A binder for this site on a PIN domain-containing protein from Brevundimonas had to cover nonpolar side chains while also satisfying the amides, hydroxyls and exposed backbone groups scattered among them. Nothing was measured in the laboratory: the structures were computed, and each effect was judged from a prediction of the interface.

Target sequence: MRLVVDSSVAVKWFVTEAQSDEAQAVLDHELIAPQLLVAECANVFWKKARKHEMTPGQAMIAAANVSGVVELMGLSNLVMRAVDLANRLPHPAYDCFYLALAEMERCPLVTADDRLRRKLDEAGDICAAEILTLDTPMFARGMP

Starting binder, a minibinder of 81 residues: PPSLTPGGRRRERRRRRLKRQVRVELTKGLFIYINIPDSPDSDEIFNKVQSILDRAKKADEEEKIRLLMEAIRYVEAVKAR

Structure prediction before any mutation:
């Protein structure tokens, strides 16, 4: 199926951490994201290199590889809806680009960040996009 | 119902189109992924990628990073055609 992914999911593909196995199952799907994903992943890998969790060269390669795993979508068609969502929630606009893309493409957003999901649940019917977490059964190993 | 018609078989082939993904371990717990495009040239592209990866296995860390970047850029260039 077609899925929007954010950096909380994508980073788990490149660096083994909690729920990396569930994140690996996401790779079996058609993956899209706003081009913003590249900038967010780059910052995460840079922070990990500063903490000596990877070398600067490894951080560069992982960051360069994001566009090879996910189809990246331009921001200009998303920006009006992203800011509209950001104003209504309220919520920082960065995450709202992912929501706007998922809504426009009529497919779920997969995130490992439960805070955004909870905020949308509290806000009611502001966004039509379905939010999935890595705990969703379709990403579980050995689960029905 | 599904039948021997060409339309039914084309639908099943579309749903069974799998991208060929090569997972490369940089060091313990760190990975990158090279996705070979589904095209008439996919076997040639895969073979070239695999040749670069074989060289990278034998390389020191600086040369390995350069070779892995070469493989990534090669696939990007092929996808852009």
């Amino acid at each position: 199926m077609r899925l929007v992914v954010d950096s909380s999911v994508a980073v788990k593909w490149f660096v083994t951490e909690a729920q990396s196995d569930e994140a690996q199952a996401v790779l079996d799907h058609e993956l899209i994201a706003p081009q913003l994903l590249v900038a967010e992943c780059a910052n995460v890998f840079w922070k990990k290199a500063r903490k000596h969790e990877m070398t600067p060269g490894q951080a560069m390669i992982a960051a360069a590889n994001v566009s090879g795993v996910v189809e990246l979508m331009g921001l200009s068609n998303l920006v009006m809806r992203a800011v509209d969502l950001a104003n209504r929630l309220p919520h920082p606009a960065y995450d709202c680009f992912y929501l706007a893309l998922a809504e426009m493409e009529r497919c779920p957003l997969v995130t490992a960040d439960d805070r955004l999901r909870r905020k949308l649940d509290e806000a009611g019917d502001i966004c039509a996009a379905e939010i999935l977490t890595l705990d969703t059964p379709m990403f579980a190993r050995g689960m029905p | 119902p599904p039948s021997l018609t060409p339309g039914g078989r084309r639908r099943e082939r579309r749903r069974r189109r799998l991208k060929r993904q090569v997972r490369v371990e940089l060091t313990k717990g760190l990975f990158i992924y090279i996705n070979i495009p589904d095209s008439p040239d996919s076997d040639e592209i895969f073979n070239k990628v695999q040749s670069i990866l074989d060289r990278a296995k034998k390389a020191d860390e600086e040369e390995k990073i350069r070779l892995l970047m070469e493989a990534i850029r090669y696939v990007e260039a092929v996808k852009a055609r």

In the starting model, the binder's second strand and the loop before it hydrogen-bonded to the backbone of target F14 and T16. Binder Y33 lay against target W13, F14, L27 and V69, while the binder's third helix covered target G57, I61, A64 and N65. Each variant carried one replacement in the template, meaning the best design up to that point.

The first replacement, E61D, shortened a glutamate in the binder's third helix that only grazed target Q58. The predicted association was on par with that of the template. The aspartate made no steady contact, but there had apparently been little to lose. The template was unchanged.

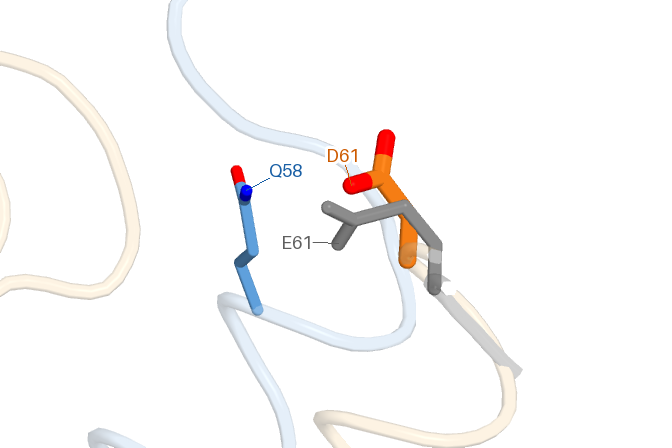
E61D near target Q58, with the old side chain in gray, the new one in orange and target residues in blue. These views use one predicted model apiece and draw its polar contacts as dashes; only those that persist from model to model count as bonds in the text.

F31R altered a second-strand residue whose backbone paired with that of target F14. Modelled binding remained comparable, and the replacement was not kept. The arginine preserved the pairing, packed against F14 and hydrogen-bonded to target T16 and the W13 backbone, while binder G29 lost a bond to T16. These changes may have offset one another.

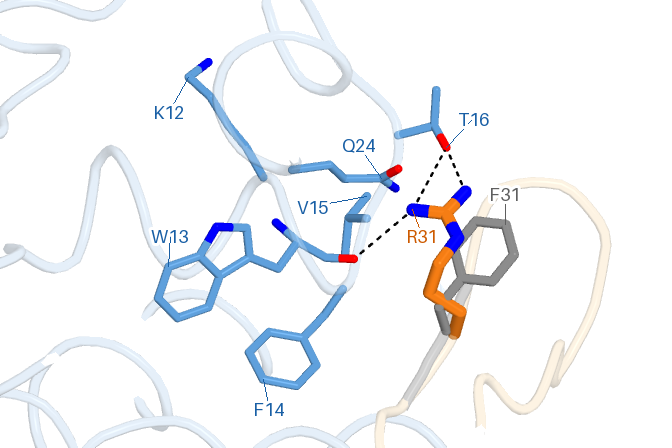
F31R with target K12, W13, F14, V15, T16 and Q24.

I72E put an acid in place of a third-helix isoleucine that rested on target N65. The complex was predicted to bind far less tightly than the template and was discarded. The glutamate found no steady partner. Binder L26, L30 and M69 lost packing on target Q58, V15 and I61, respectively, although L30 now reached Q58. A charge in this nonpolar face probably unsettled the surrounding fit.

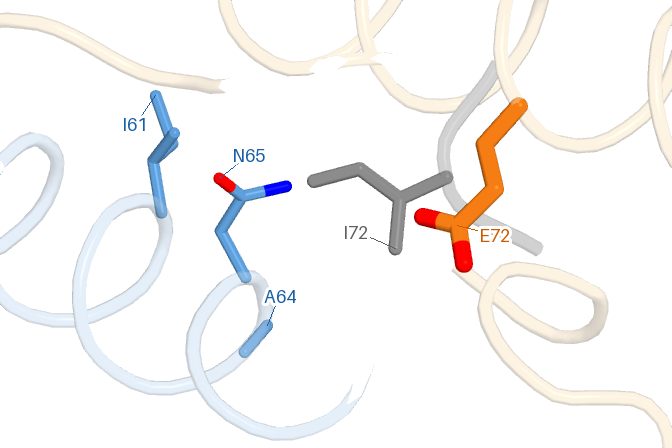
I72E with target I61, A64 and N65.

L30V trimmed a second-strand leucine that packed against target V15 and M54. Association was predicted to be favored, and this variant became the template. The valine lay against target Q58 instead, and binder R23 gained a hydrogen bond to target Q24. Valine branches at its β-carbon, a shape well suited to strands, and so may have steadied this segment.

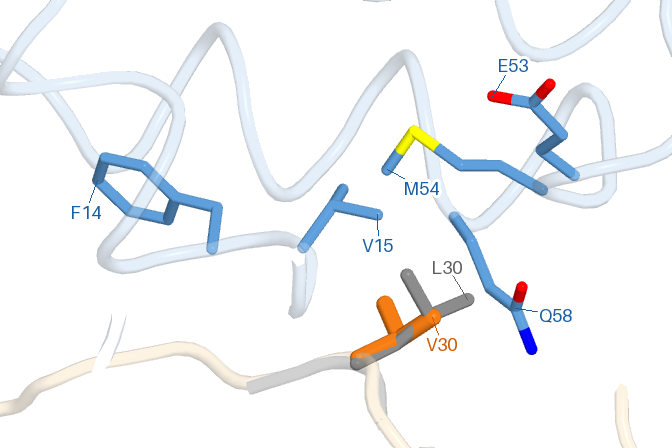
L30V with target F14, V15, E53, M54 and Q58.

L68I exchanged isomers at a third-helix position that had come to touch target I61. Predicted binding deteriorated, so leucine was retained. The isoleucine still met I61, and binder E61 traded a hydrogen bond with target T55 for one with Q58, but the contacts gained by binder R23 and V30 disappeared. β-Branching is less comfortable in a helix and may have shifted the pose.

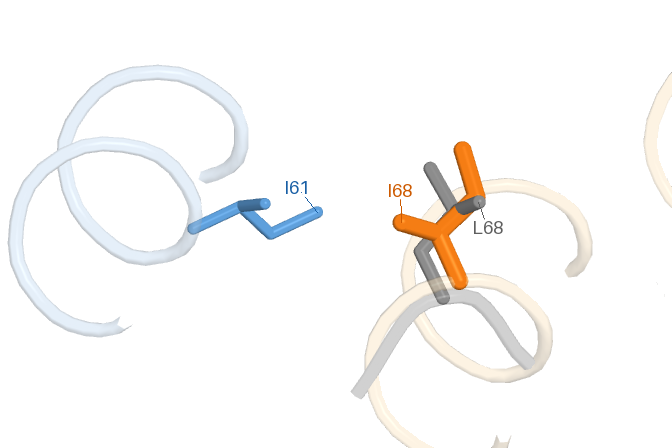
L68I with target I61.

I32V removed one methyl group from a second-strand residue that packed against target I61 and N65. The complex was predicted to bind more tightly, and the new template carried both V30 and V32. The valine touched only I61, while binder E61 now packed against target Q58 and hydrogen-bonded to it. The smaller side chain possibly let the neighboring helix settle more favorably.

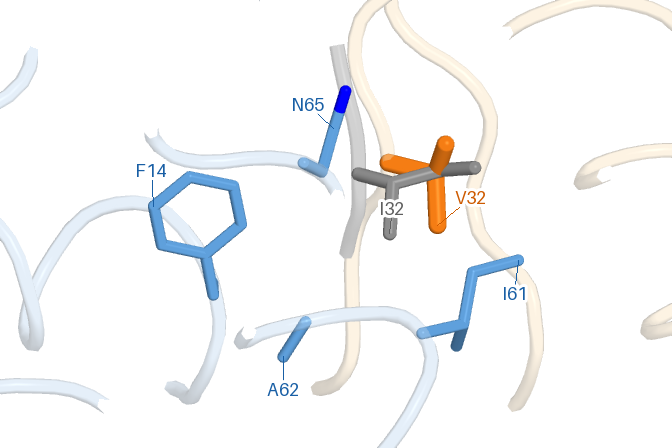
I32V with target F14, I61, A62 and N65.

I72L returned to binder position 72, where isoleucine now contacted target I61 as well as N65. The computed association matched that of the template, which was retained. Leucine kept both contacts. Together with the glutamate result, this suggested that nonpolar character mattered more here than exact shape.

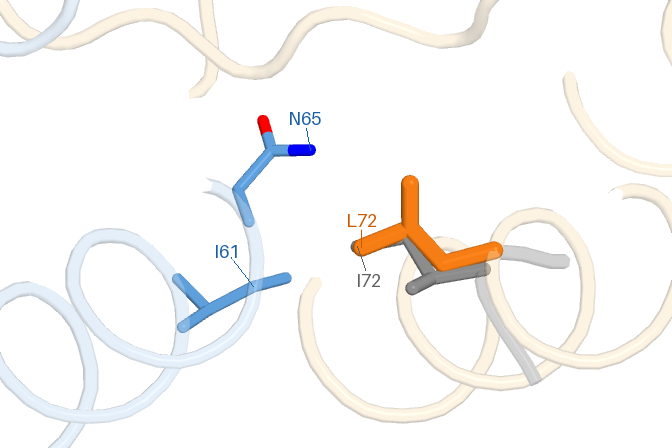
I72L with target I61 and N65.

R10Q neutralized an arginine in the binder's first helix that had no steady target contact. Binding was predicted to remain comparable, and the replacement was not adopted. The glutamine likewise engaged nothing, so this charge seemed dispensable.

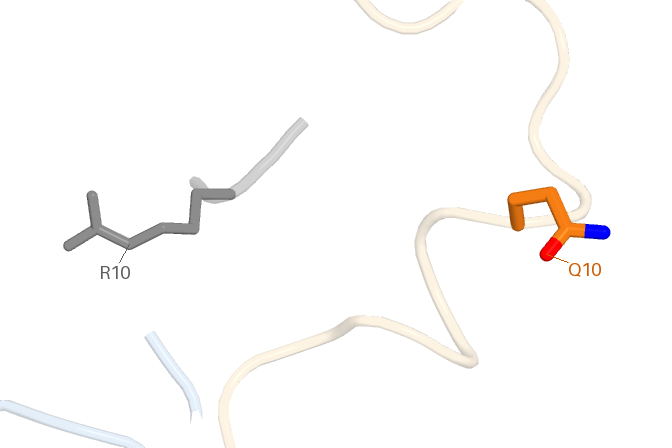
R10Q, with the old binder laid onto the new pose and no target residue close enough to draw.

R14G removed the side chain of another first-helix arginine without a lasting partner on the target. The complex was expected to be as tight as before, and the template stood. Glycine made no contact either, and its usual cost to helix stability did not show in the interface prediction.

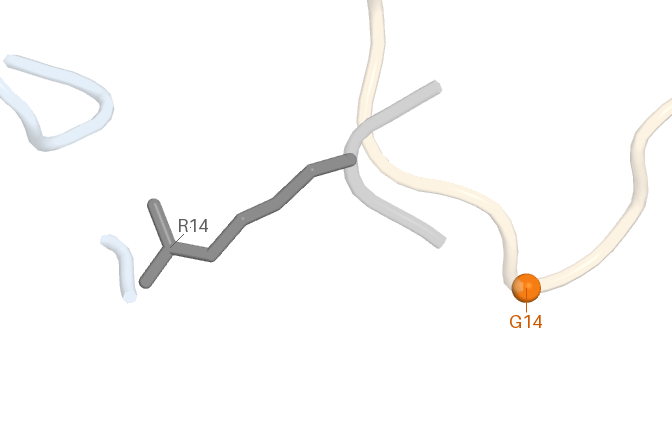
R14G, with the old binder laid onto the new pose and no target residue near enough to show.

L4V shortened a leucine in the binder's N-terminal loop, away from the interface. Predicted association was level with the template, and leucine stayed. The valine also lay clear of the target, which probably explained the indifference.

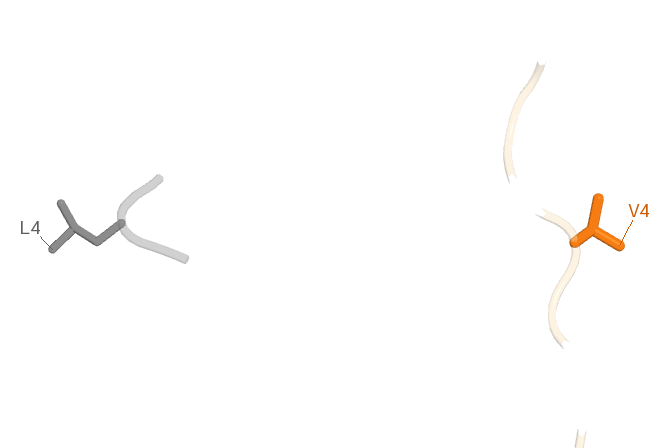
L4V, with the old binder laid onto the new pose and no target residue within drawing range.

V30I added a methyl group to the binder valine that lay against target Q58. Modelled binding remained comparable, and valine was kept. The isoleucine reached target V15 and M54 as well as Q58, but binder L26 lost its packing on Q58. Because isoleucine restored the original leucine's contacts without penalty, β-branching seemed a better explanation than small size for the earlier gain.

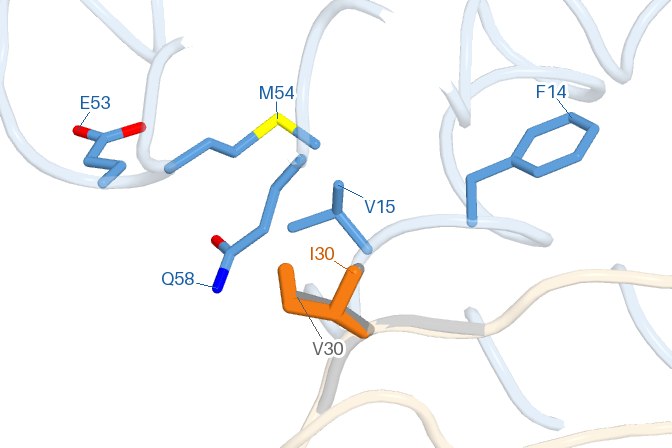
V30I with target F14, V15, E53, M54 and Q58.

L26N placed an amide in the binder's first strand, where leucine packed against target Q58. The complex was predicted to bind much less tightly and was set aside. The asparagine scarcely reached Q58. Although binder T27 gained a hydrogen bond to that residue, binder E61 and I72 lost packing on target Q58 and I61, respectively. Glutamine has methylene groups beneath its polar tip, and covering them was probably worth more than the added bond.

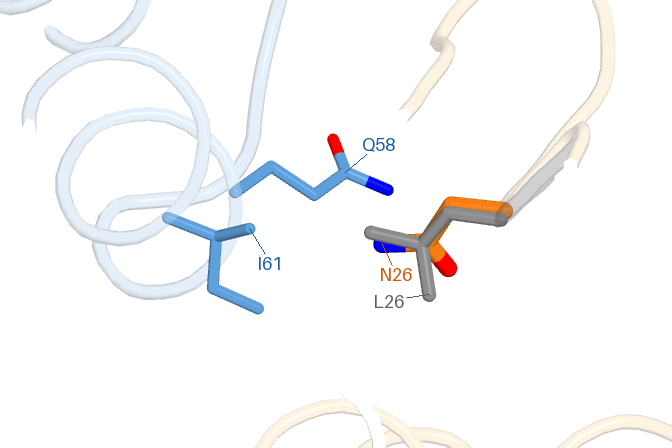
L26N with target Q58 and I61.

V32D introduced a carboxylate where binder valine rested on target I61. Association was predicted to be strongly disfavored, and the variant was dropped. No reliable pose emerged, so its contacts could not be read. Burying a charge against isoleucine would be costly, and aspartate is also poorly suited to strands.

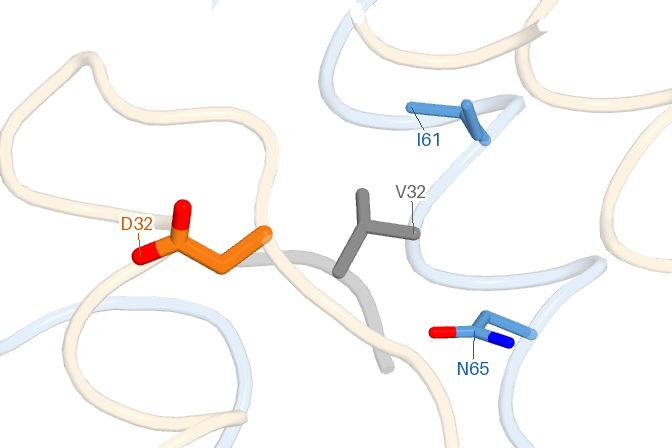
V32D, laid onto the earlier design's pose, with target I61 and N65.

E61D was then tried in the current template, where the binder glutamate hydrogen-bonded to target T55 and Q58 and packed against the latter. Predicted binding deteriorated, and glutamate was retained. The aspartate again had no steady contact, and binder L68 left target I61, although binder I65 gained packing on Q58. The shortening that had been neutral earlier was probably costly now because the longer side chain had acquired partners.

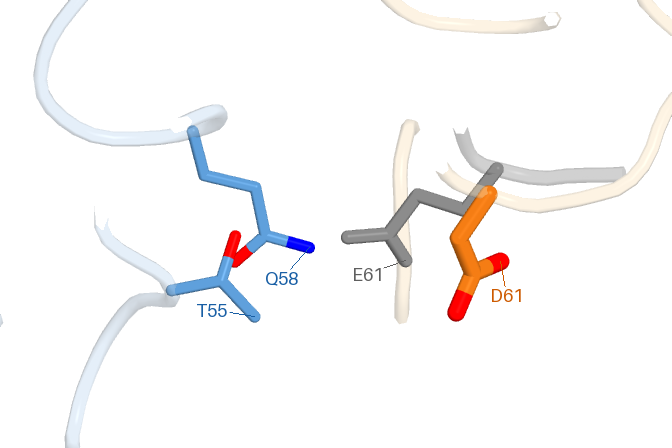
E61D with target T55 and Q58.

R17E reversed the charge of a first-helix binder residue with no persistent target contact. The complex was predicted to bind as tightly as the template, which stayed in place. The glutamate also went unpaired, suggesting little sensitivity to charge here.

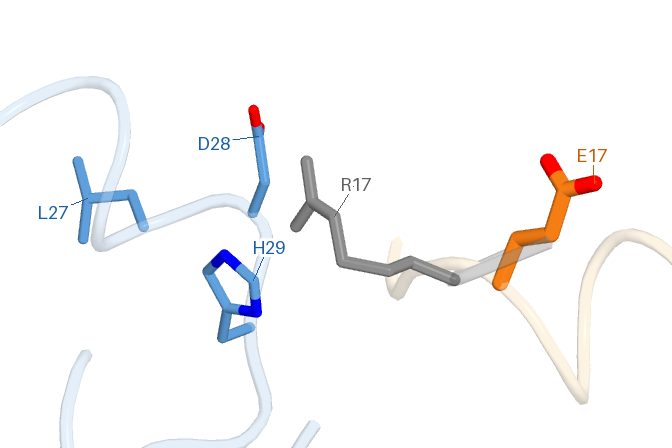
R17E with target L27, D28 and H29.

S3V replaced a serine in the binder's N-terminal loop that made no steady contact. The computed association was on par with the template, and the replacement was not carried forward. The valine found no target surface to cover, so its nonpolar bulk apparently added nothing.

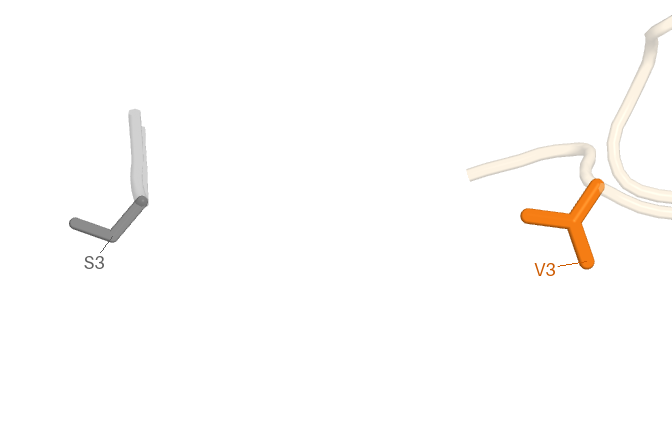
S3V, with the old binder laid onto the new pose and no target residue close enough to draw.

R17H substituted an imidazole at the unengaged binder position 17. Expected binding remained comparable, and arginine stayed. Histidine, like glutamate, formed no lasting contact, consistent with a position outside the interface.

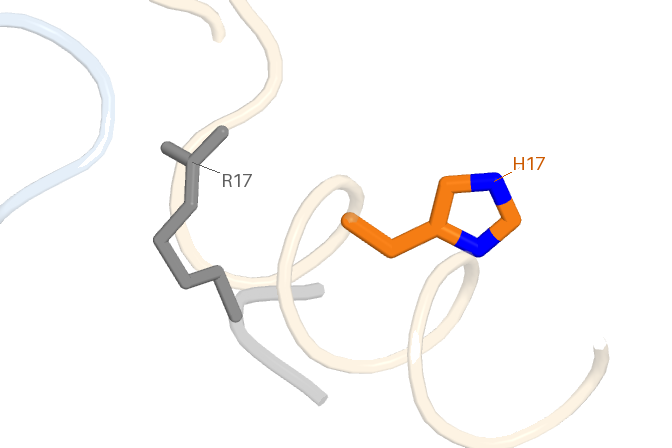
R17H with target L27, D28 and H29.

I65L changed the branching of a third-helix residue that packed against target G57 and I61. The complex was predicted to bind less tightly, so the template was kept. Leucine retained only the G57 contact, and binder E61 lost its packing on target Q58. Isoleucine's shape probably fitted this spot well enough to outweigh leucine's general preference for helices.

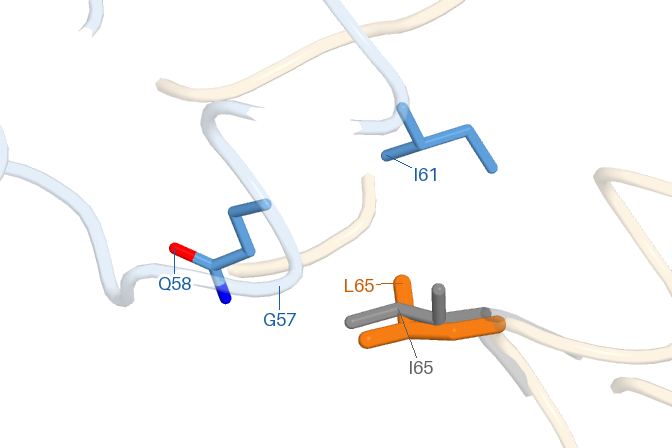
I65L with target G57, Q58 and I61.

The best design overall carried L30V and I32V. Its interface was modelled with confidence, and it was predicted to bind far better than the starting binder.

Final sequence: PPSLTPGGRRRERRRRRLKRQVRVELTKGVFVYINIPDSPDSDEIFNKVQSILDRAKKADEEEKIRLLMEAIRYVEAVKAR

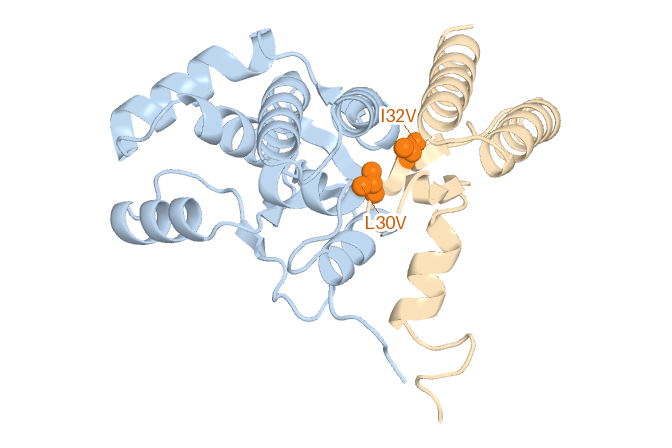
The final complex, with the target in pale blue, the binder in pale orange and the side chains that differ from the start as orange spheres.

The predictions favored a binder that paired its backbone with target F14 and T16 and surrounded target Q58 and I61 with nonpolar side chains. Binder Y33 and N35 supplied further contacts but were never varied. On the binder's strands, the preferred residues were leucine at 26, valine or isoleucine at 30 and valine at 32, while 31 accepted phenylalanine or arginine. On its third helix, they were isoleucine at 65, leucine at 68 and either at 72, with a glutamate at 61 long enough to reach target T55 and Q58. The predictions argued most strongly against acids at binder positions 32 and 72 and asparagine at 26, and also against swapping isomers at 65 or 68. The replacements tried in the N-terminal loop and first helix made little predicted difference.